# Reading a minibinder interface, side chain by side chain

The target is a ribosomal subunit interface protein from Candidatus Peregrinibacteria, possibly just one domain of it: MLSGTTSPATLPMNIQHFEKGLQYSDRQLMQIARKLGKLATYCKRVKDESSAIRVEAEQRSTKKERDSMKVTVTVELPGKTLRAESRRPNPVEGVDRCIEKLEPQIKRYKEMRMPRQKRTSRSRS

The starting design is a 93-residue minibinder: DVFEKIASMSESQRKSVLKKFVKWLKEKGLAGFFLEEDGEDESNAAIFYEALDVVANNADTREMGIKVLKRMAKRAGMSEEEFEKLVDEALAQ

Computed backbone of the complex, before any changes:
Amino acid sequence: MLSGTTSPATLPMNIQHFEKGLQYSDRQLMQIARKLGKLATYCKRVKDESSAIRVEAEQRSTKKERDSMKVTVTVELPGKTLRAESRRPNPVEGVDRCIEKLEPQIKRYKEMRMPRQKRTSRSRS
Amino acid sequence: DVFEKIASMSESQRKSVLKKFVKWLKEKGLAGFFLEEDGEDESNAAIFYEALDVVANNADTREMGIKVLKRMAKRAGMSEEEFEKLVDEALAQ
Repeated sequence: MLSGTTSPATLPMNIQHFEKGLQYSDRQLMQIARKLGKLATYCKRVKDESSAIRVEAEQRSTKKERDSMKVTVTVELPGKTLRAESRRPNPVEGVDRCIEKLEPQIKRYKEMRMPRQKRTSRSRS
Repeated sequence: DVFEKIASMSESQRKSVLKKFVKWLKEKGLAGFFLEEDGEDESNAAIFYEALDVVANNADTREMGIKVLKRMAKRAGMSEEEFEKLVDEALAQ
């Protein structure tokens, strides 16, 4: 049991963080957590025991503050690995942008696993 | 463990943990730890409470909430034993 006696029986996502040239503030880490939680709402396979989410944030030594943070989010799913990258002034905006880019990739992943219904509809259109 | 205890808490018990942590900080002369508002959207007190809420109510991101609670307690100079005592006291109220 996840918590022994009273907690809900929901498996947590496997989330790994990698920071280069910075450390997330406590505020940033909580904001990132909320945004990554959105991935489970898009695709429940994200919570599979073999699945993982890797967040890599790199503070660039650059004068361009708008692009100072490179964020890469990698989503390991059964049979597929999805990736998105962004450049933003902070890691929270970077993660948010990566999730926006991942959403259509996740939709396509789900469609590839159920091709019969979608193929018939898409063929006519 | 202490995070399983937090996971079972009601909203009022979590608010009690926050109050006890603030009191602990005041006794240590660290009241400023939670009062910084310069250039930030949220106070450290709000962040601490949100982490408690995530641990209690959001299993998908619970581990990240735990990480934040550990980091905040460490940054305040609070030992793991001191933190667990606060949690135990909030549960006993």

The site centers on a target helix with charged residues (Asp26, Arg27, Arg34) among nonpolar ones (Leu29, Met30, Ile32, Ala33, Leu36), and extends to a neighboring strand and loops. The binder meets it with helices 4 and 5 and nearby loops. All structures here are computed, so every effect on binding is a prediction and none is a measurement.

Each mutant is built from and compared with the working design, the best so far. Changes are always in the binder, and target residues are labeled as such.

## 1. Met64→Tyr

With Met64→Tyr, predicted affinity worsens. Met64, in helix 5, nestles among target Ile15, His17, Leu29, Ile32, Ala33 and Leu36. The mutant cannot be placed reliably, so its contacts are unknown. A rigid ring may follow this surface less easily than flexible methionine, at least in this version of the binder.

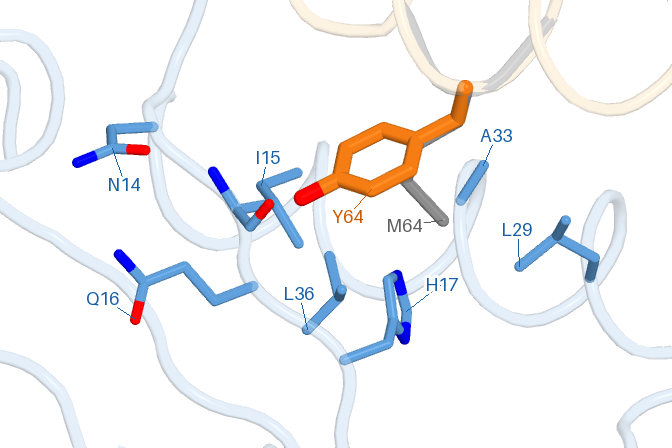
Met64→Tyr laid onto the earlier pose near target Ile15, His17, Leu29, Ala33 and Leu36, with the old side chain gray, the new one orange and target residues blue. Dashes in these pictures mark polar contacts in a single prediction; the description keeps to bonds found in a majority of the models.

## 2. Arg71→Ile

According to the model, Arg71→Ile decreases binding. From helix 5, Arg71 forms a salt bridge with target Asp26 and a hydrogen bond to the backbone of target Tyr24. Isoleucine's side chain can make neither, which probably explains the loss, though the mutant has no dependable pose.

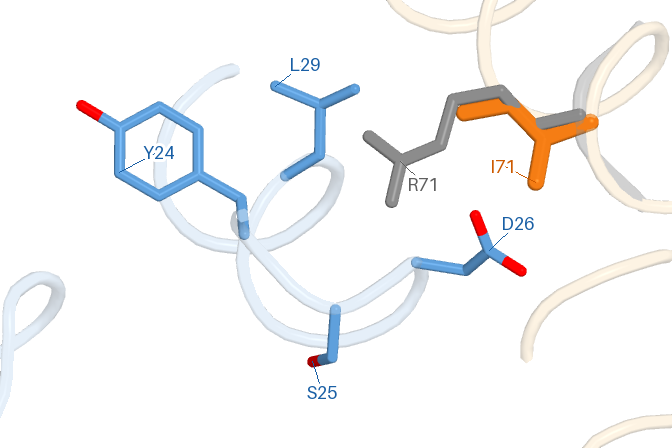
Arg71→Ile laid onto the earlier pose near target Tyr24, Ser25, Asp26 and Leu29.

## 3. Ile47→Arg

The calculation for Ile47→Arg gives weaker binding. Ile47, in helix 4, rests against target Asp26 and Arg27. Arginine might pair with the former, but it also brings like charge toward the latter and gives up a compact shape. Its placement is uncertain, so these remain possible explanations.

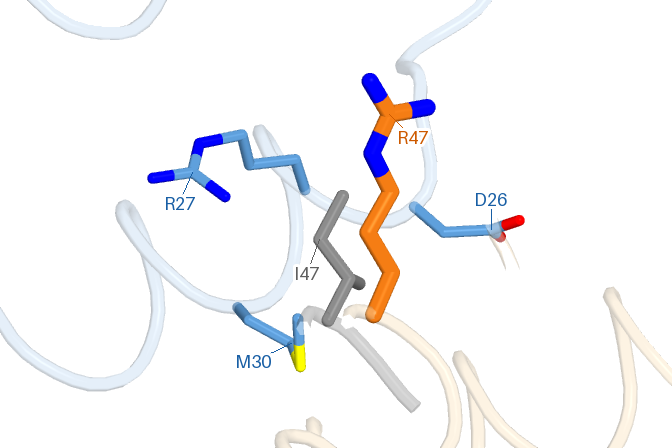
Ile47→Arg beside target Asp26, Arg27 and Met30.

## 4. Glu40→Asp

In the model, Glu40→Asp makes the binder stickier toward the target. The shorter loop residue keeps its charge but loses the salt bridge to target Arg27, against which binder Asp41 now lies. Binder Asp60 also stops packing against target Lys47. These contacts do not clearly explain the gain. Asp40 enters the working design.

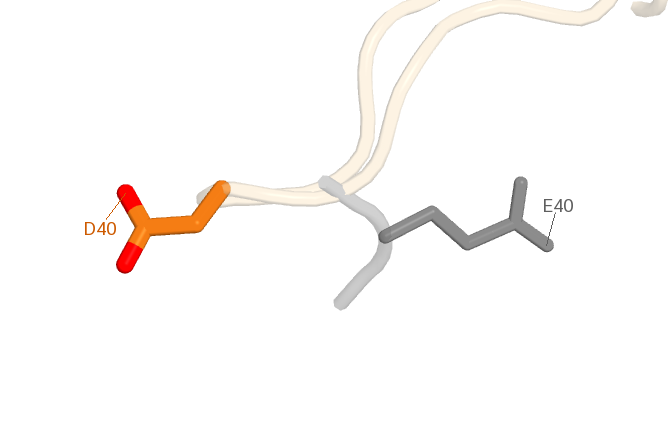
Glu40→Asp with the old binder laid onto the new pose and no target residue close enough to draw.

## 5. Arg71→Glu

Once Arg71→Glu is made, the binder is expected to grip far more loosely than the working design. No trustworthy pose emerges. Glutamate cannot donate arginine's hydrogen bond to the target Tyr24 backbone, and it would face target Asp26 with like charge. Repulsion could explain why it costs more than isoleucine did.

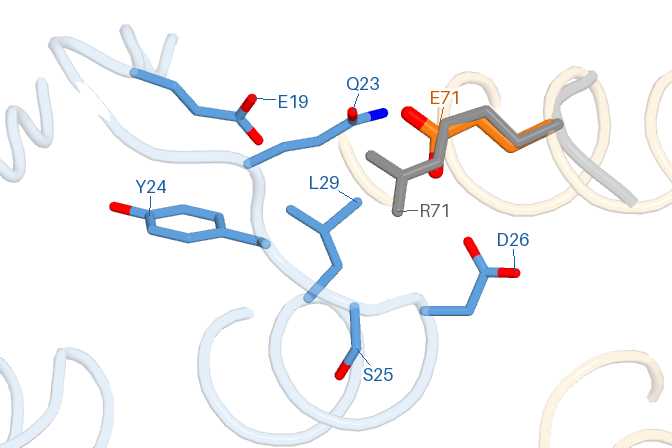
Arg71→Glu laid onto the earlier pose near target Glu19, Tyr24, Asp26 and Leu29.

## 6. Thr61→Val

The bottom line on Thr61→Val is greatly improved predicted binding. Both residues touch target Ala33 from the loop before helix 5, but valine has a methyl in place of the hydroxyl, which likely suits this nonpolar spot. Binder Ala59 now meets target Thr10, binder Asp60 makes a backbone-to-backbone hydrogen bond with target Met13, and binder Arg71 leans on target Leu29. Val61 joins Asp40 in the working design.

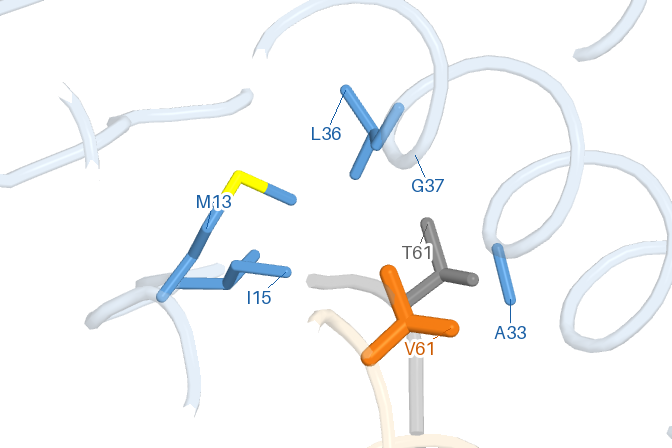
Thr61→Val beside target Met13, Ile15, Ala33, Leu36 and Gly37.

## 7. Gly65→Ala

For Gly65→Ala, computed affinity falls. Gly65, in helix 5, only grazes target Met30. Alanine's methyl makes fuller contact there, but binder Arg71 comes away from target Leu29. The methyl may nudge the helix in this setting; an added contact does not guarantee a gain.

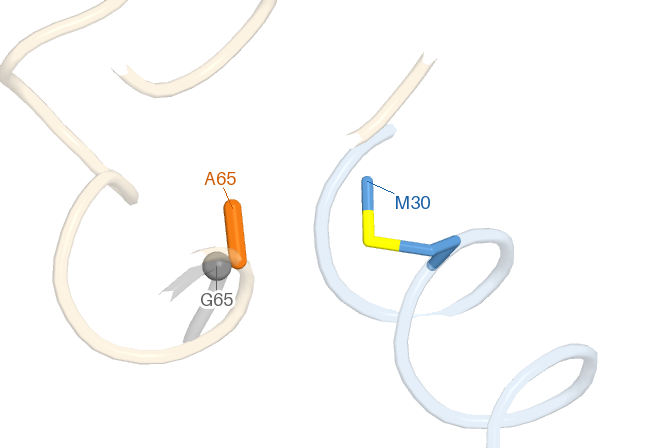
Gly65→Ala beside target Met30.

## 8. Met64→Tyr, with Asp40 and Val61 present

The structural model indicates that Met64→Tyr now leaves binding about the same. The pose shifts, and tyrosine lies on target Leu29, Met30 and Ala33, giving up target Ile15, His17, Ile32 and Leu36. Binder Asp53 gains a salt bridge to target Arg34, which binder Val54 also reaches, while binder Ile47 leaves target Asp26. The gains may offset the losses, showing how a change can depend on its background. Met64 stays.

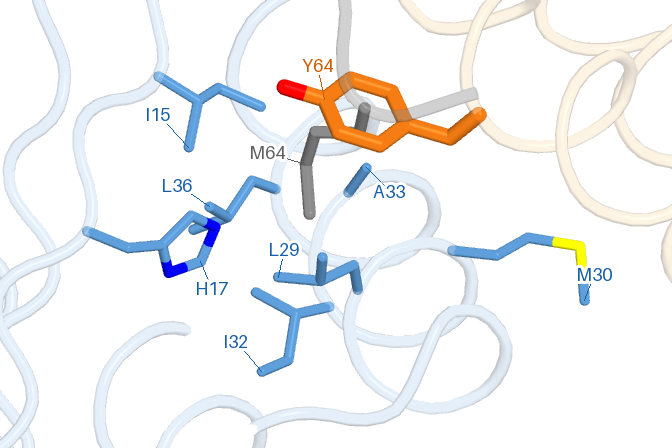
Met64→Tyr beside target Ile15, His17, Leu29, Met30, Ile32, Ala33 and Leu36.

## 9. Val54→Ala

Weaker binding is computed for Val54→Ala. Val54, in helix 4, covers target Met30, which alanine can hardly reach. Binder Val61 picks up target Met30 and Arg34, but binder Asp60 loses its backbone bond to target Met13, and binder Met64 loses target Ile15. Valine's bulk seems to help seat the surrounding interface.

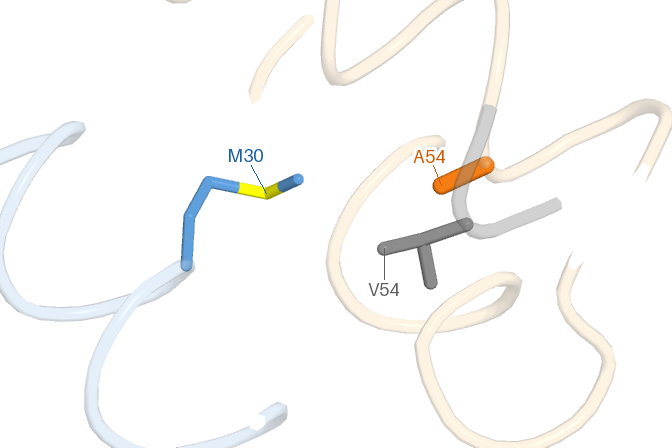
Val54→Ala beside target Met30.

## 10. Asp41→Leu/Ala51→Asp/Met72→Gly

Together, Asp41→Leu/Ala51→Asp/Met72→Gly render the modeled binder far less sticky, with no reliable pose. Previously, loop residue Asp41 touched target Arg27, Ala51 in helix 4 touched target Met30, and Met72 in helix 5 touched target Asp26. The changes remove a negative charge near arginine, put one against methionine, and strip a side chain from a helix. Any could hurt, and their shares cannot be separated.

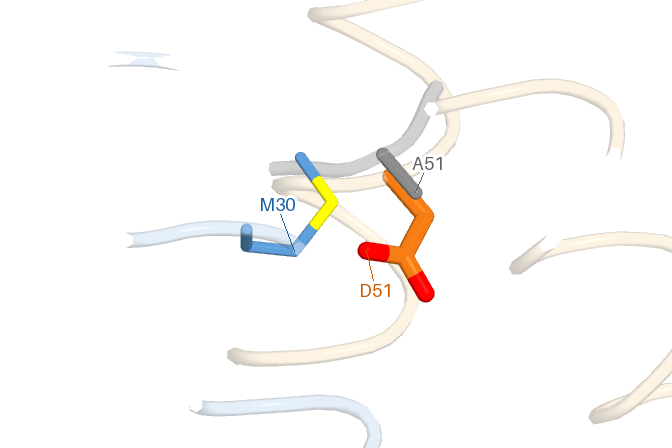
Ala51→Asp laid onto the earlier pose near target Met30.

## 11. Glu42→Gly/Val54→Phe/Asp60→Leu

After Glu42→Gly/Val54→Phe/Asp60→Leu, the predicted grip is much looser than the working design's. Gly42 keeps the loop's backbone hydrogen bond to target Arg27, and Phe54 spreads from target Met30 onto Ala33 and Arg34. Leu60 meets target Gly37, Val46 and Ile53, giving up aspartate's salt bridge to target Lys47 and backbone bond to target Met13. New nonpolar contact apparently fails to repay the losses, but no single change can be blamed.

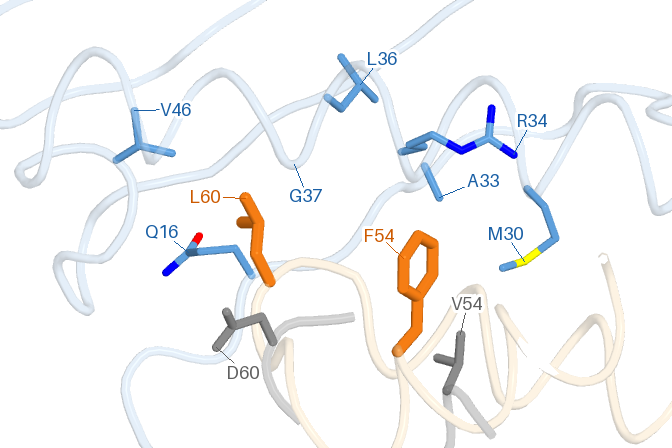
Asp60→Leu and Val54→Phe beside target Met30, Ala33, Arg34, Gly37 and Val46.

## 12. Asp41→Gly

The verdict on Asp41→Gly is essentially unaffected predicted binding. Glycine drops the contact with target Arg27, but binder Asp38 and Asp40 form salt bridges to that arginine, and binder Glu42 settles against it. The loop's acidic residues seem able to cover for one another. The working design keeps Asp41.

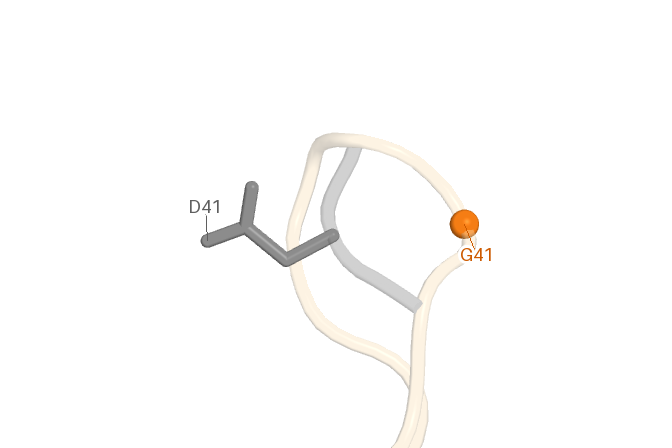
Asp41→Gly with the old binder laid onto the new pose and no target residue close enough to draw.

## 13. Met72→Asn

Modeled affinity declines with Met72→Asn. Methionine's packing against target Asp26 gives way to a hydrogen bond, and binder Val61 gains target Leu36. That bond may be worth little once polar groups shed their water, and asparagine is also a poorer helix former than methionine.

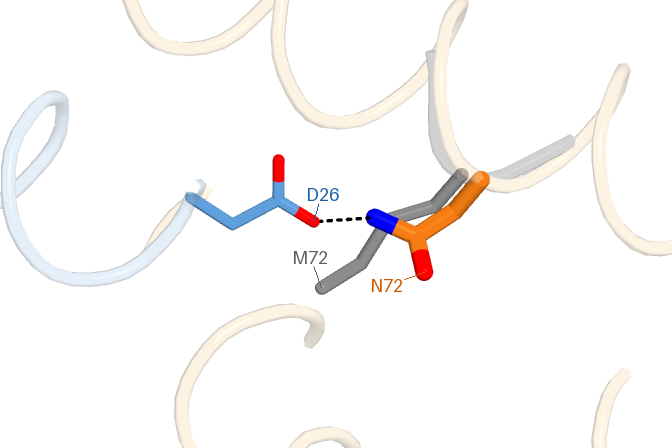
Met72→Asn beside target Asp26.

## 14. Ile47→Tyr

By the model's account, Ile47→Tyr sharply decreases binding. Tyrosine still touches target Arg27 but loses target Asp26, and binder Asp41 leaves target Arg27. Taken with the arginine mutant, this suggests that position 47 prefers a compact nonpolar side chain to a long or bulky one.

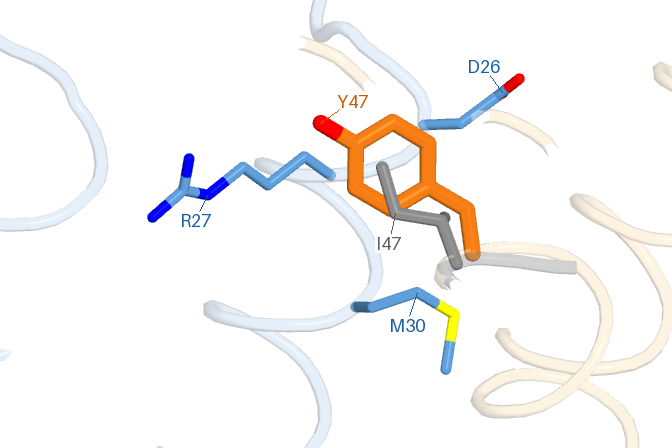
Ile47→Tyr beside target Asp26, Arg27 and Met30.

## 15. Arg71→Tyr

Arg71→Tyr is computed to bind far more weakly, and its pose is unresolved. In the working design, arginine lies along target Leu29 while bonding to target Asp26 and the Tyr24 backbone. Tyrosine can donate a hydrogen bond, but it probably lacks both the charge and the flexibility for this arrangement.

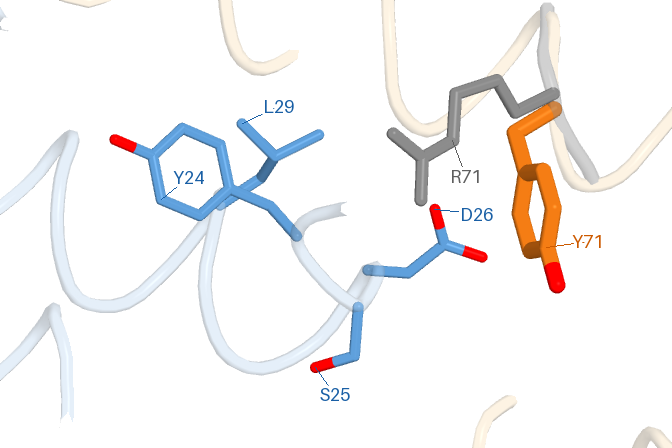
Arg71→Tyr laid onto the earlier pose near target Tyr24, Ser25, Asp26 and Leu29.

## 16. Arg71→Gln

In the prediction, Arg71→Gln leaves the binder less sticky. Glutamine hydrogen-bonds to both target Asp26 and the Tyr24 backbone, but the salt bridge and the contact with target Leu29 disappear. Binder Ala51 also loses target Met30, and binder Val68 loses target Asp26. Hydrogen bonds alone appear unable to replace arginine's charge and reach.

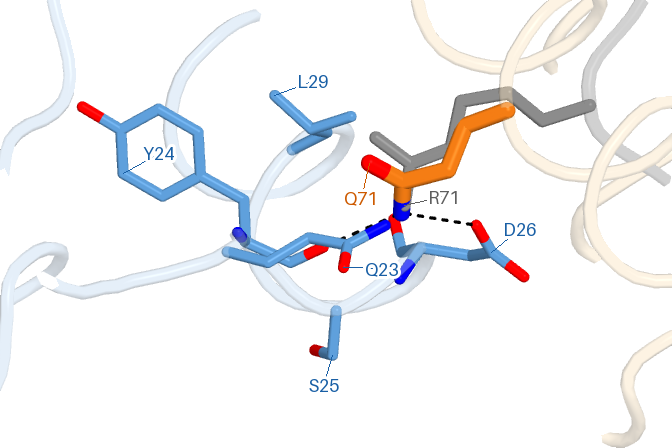
Arg71→Gln beside target Gln23, Tyr24, Ser25, Asp26 and Leu29.

## 17. Asn57→Ala

With Asn57→Ala in place, the binder should grip far more loosely than the working design, by prediction. Neither residue holds a lasting target contact from this position in helix 4. Elsewhere, binder Asp40 replaces Asp41 at target Arg27, binder Val61 gains target Ile15, and binder Ala59 loses target Thr10. These shifts do not explain so large a drop; asparagine may help shape the loop that follows.

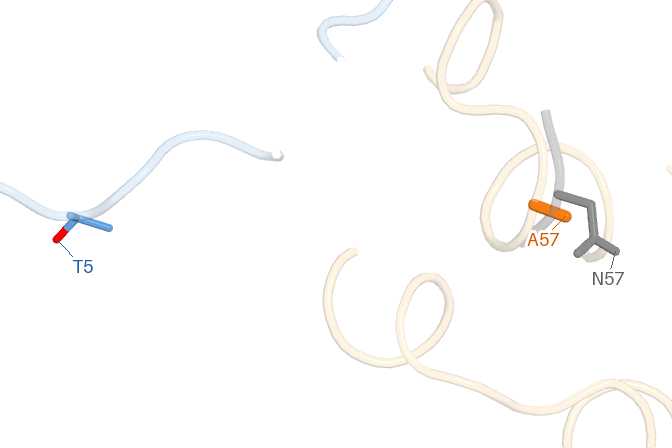
Asn57→Ala near target Thr5.

## 18. Gly65→Ala/Lys67→Arg/Ala73→Pro

The result for Gly65→Ala/Lys67→Arg/Ala73→Pro, all in helix 5, is improved predicted binding. Ala65 presses on target Met30. Arg67 keeps lysine's contact with target Leu29 and adds a salt bridge to target Glu19. Pro73, like the alanine before it, has no persistent target contact. Elsewhere, binder Glu42 forms a salt bridge with target Arg27, and binder Asp60 now bonds to the target Met13 backbone through its side chain.

The Glu19 bridge is a plausible contributor, especially as Gly65→Ala alone was unfavorable, but neither Arg67 nor Pro73 is tested separately. All three changes are carried forward.

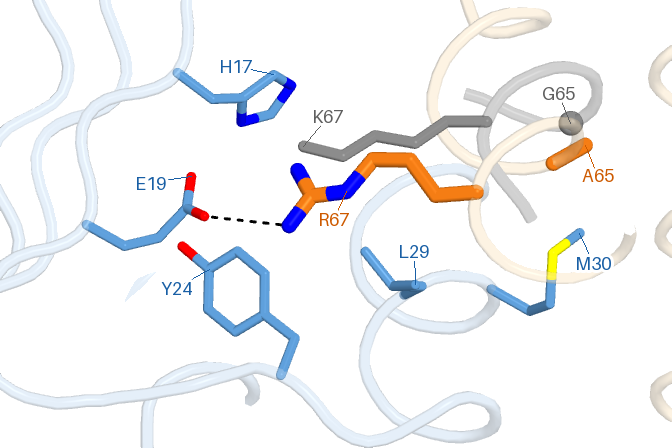
Lys67→Arg and Gly65→Ala beside target His17, Glu19, Tyr24, Leu29 and Met30.

## The resulting design

The best design overall carries Glu40→Asp/Thr61→Val/Gly65→Ala/Lys67→Arg/Ala73→Pro: DVFEKIASMSESQRKSVLKKFVKWLKEKGLAGFFLEEDGDDESNAAIFYEALDVVANNADVREMAIRVLKRMPKRAGMSEEEFEKLVDEALAQ

It is predicted to bind far better than the starting design, and its interface is modeled with confidence. In this complex, binder Asp40 does form a salt bridge with target Arg27.

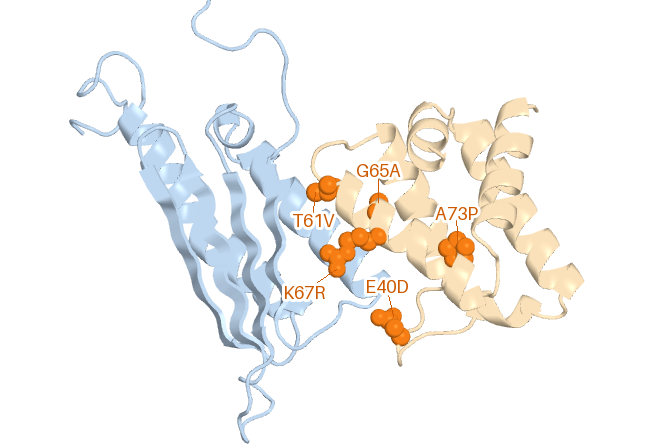
The final complex, with the target pale blue, the binder pale orange and side chains that differ from the start shown as orange spheres.

## What this target wants from a binder

The predictions favor modestly sized nonpolar side chains along the target helix. Binder Ala51, Val54 and Val68 surround target Met30, Val61 covers target Ala33 and Leu36, and flexible Met64 fits between the target's helix and strand. Binder Ile47 and Met72 supply packing at target Asp26.

Around this core, they favor complementary charges. The best supported is binder Arg71, which engages target Asp26 and the Tyr24 backbone and outperforms every replacement tried. The final model also pairs binder Arg75 with target Asp26, binder Arg67 with target Glu19, binder Glu50 with target Arg34, binder Asp60 with target Lys47, and the acidic loop with target Arg27, though most of these pairs are not tested in isolation.

The predictions argue against replacing binder Arg71, putting long or bulky residues at position 47, shrinking Val54, or trading the packing of Met72 for a short polar side chain. They also favor keeping binder Asn57, despite its lack of steady target contact. Tyr64 brings no predicted gain, and Ala65 is supported only alongside Arg67 and Pro73.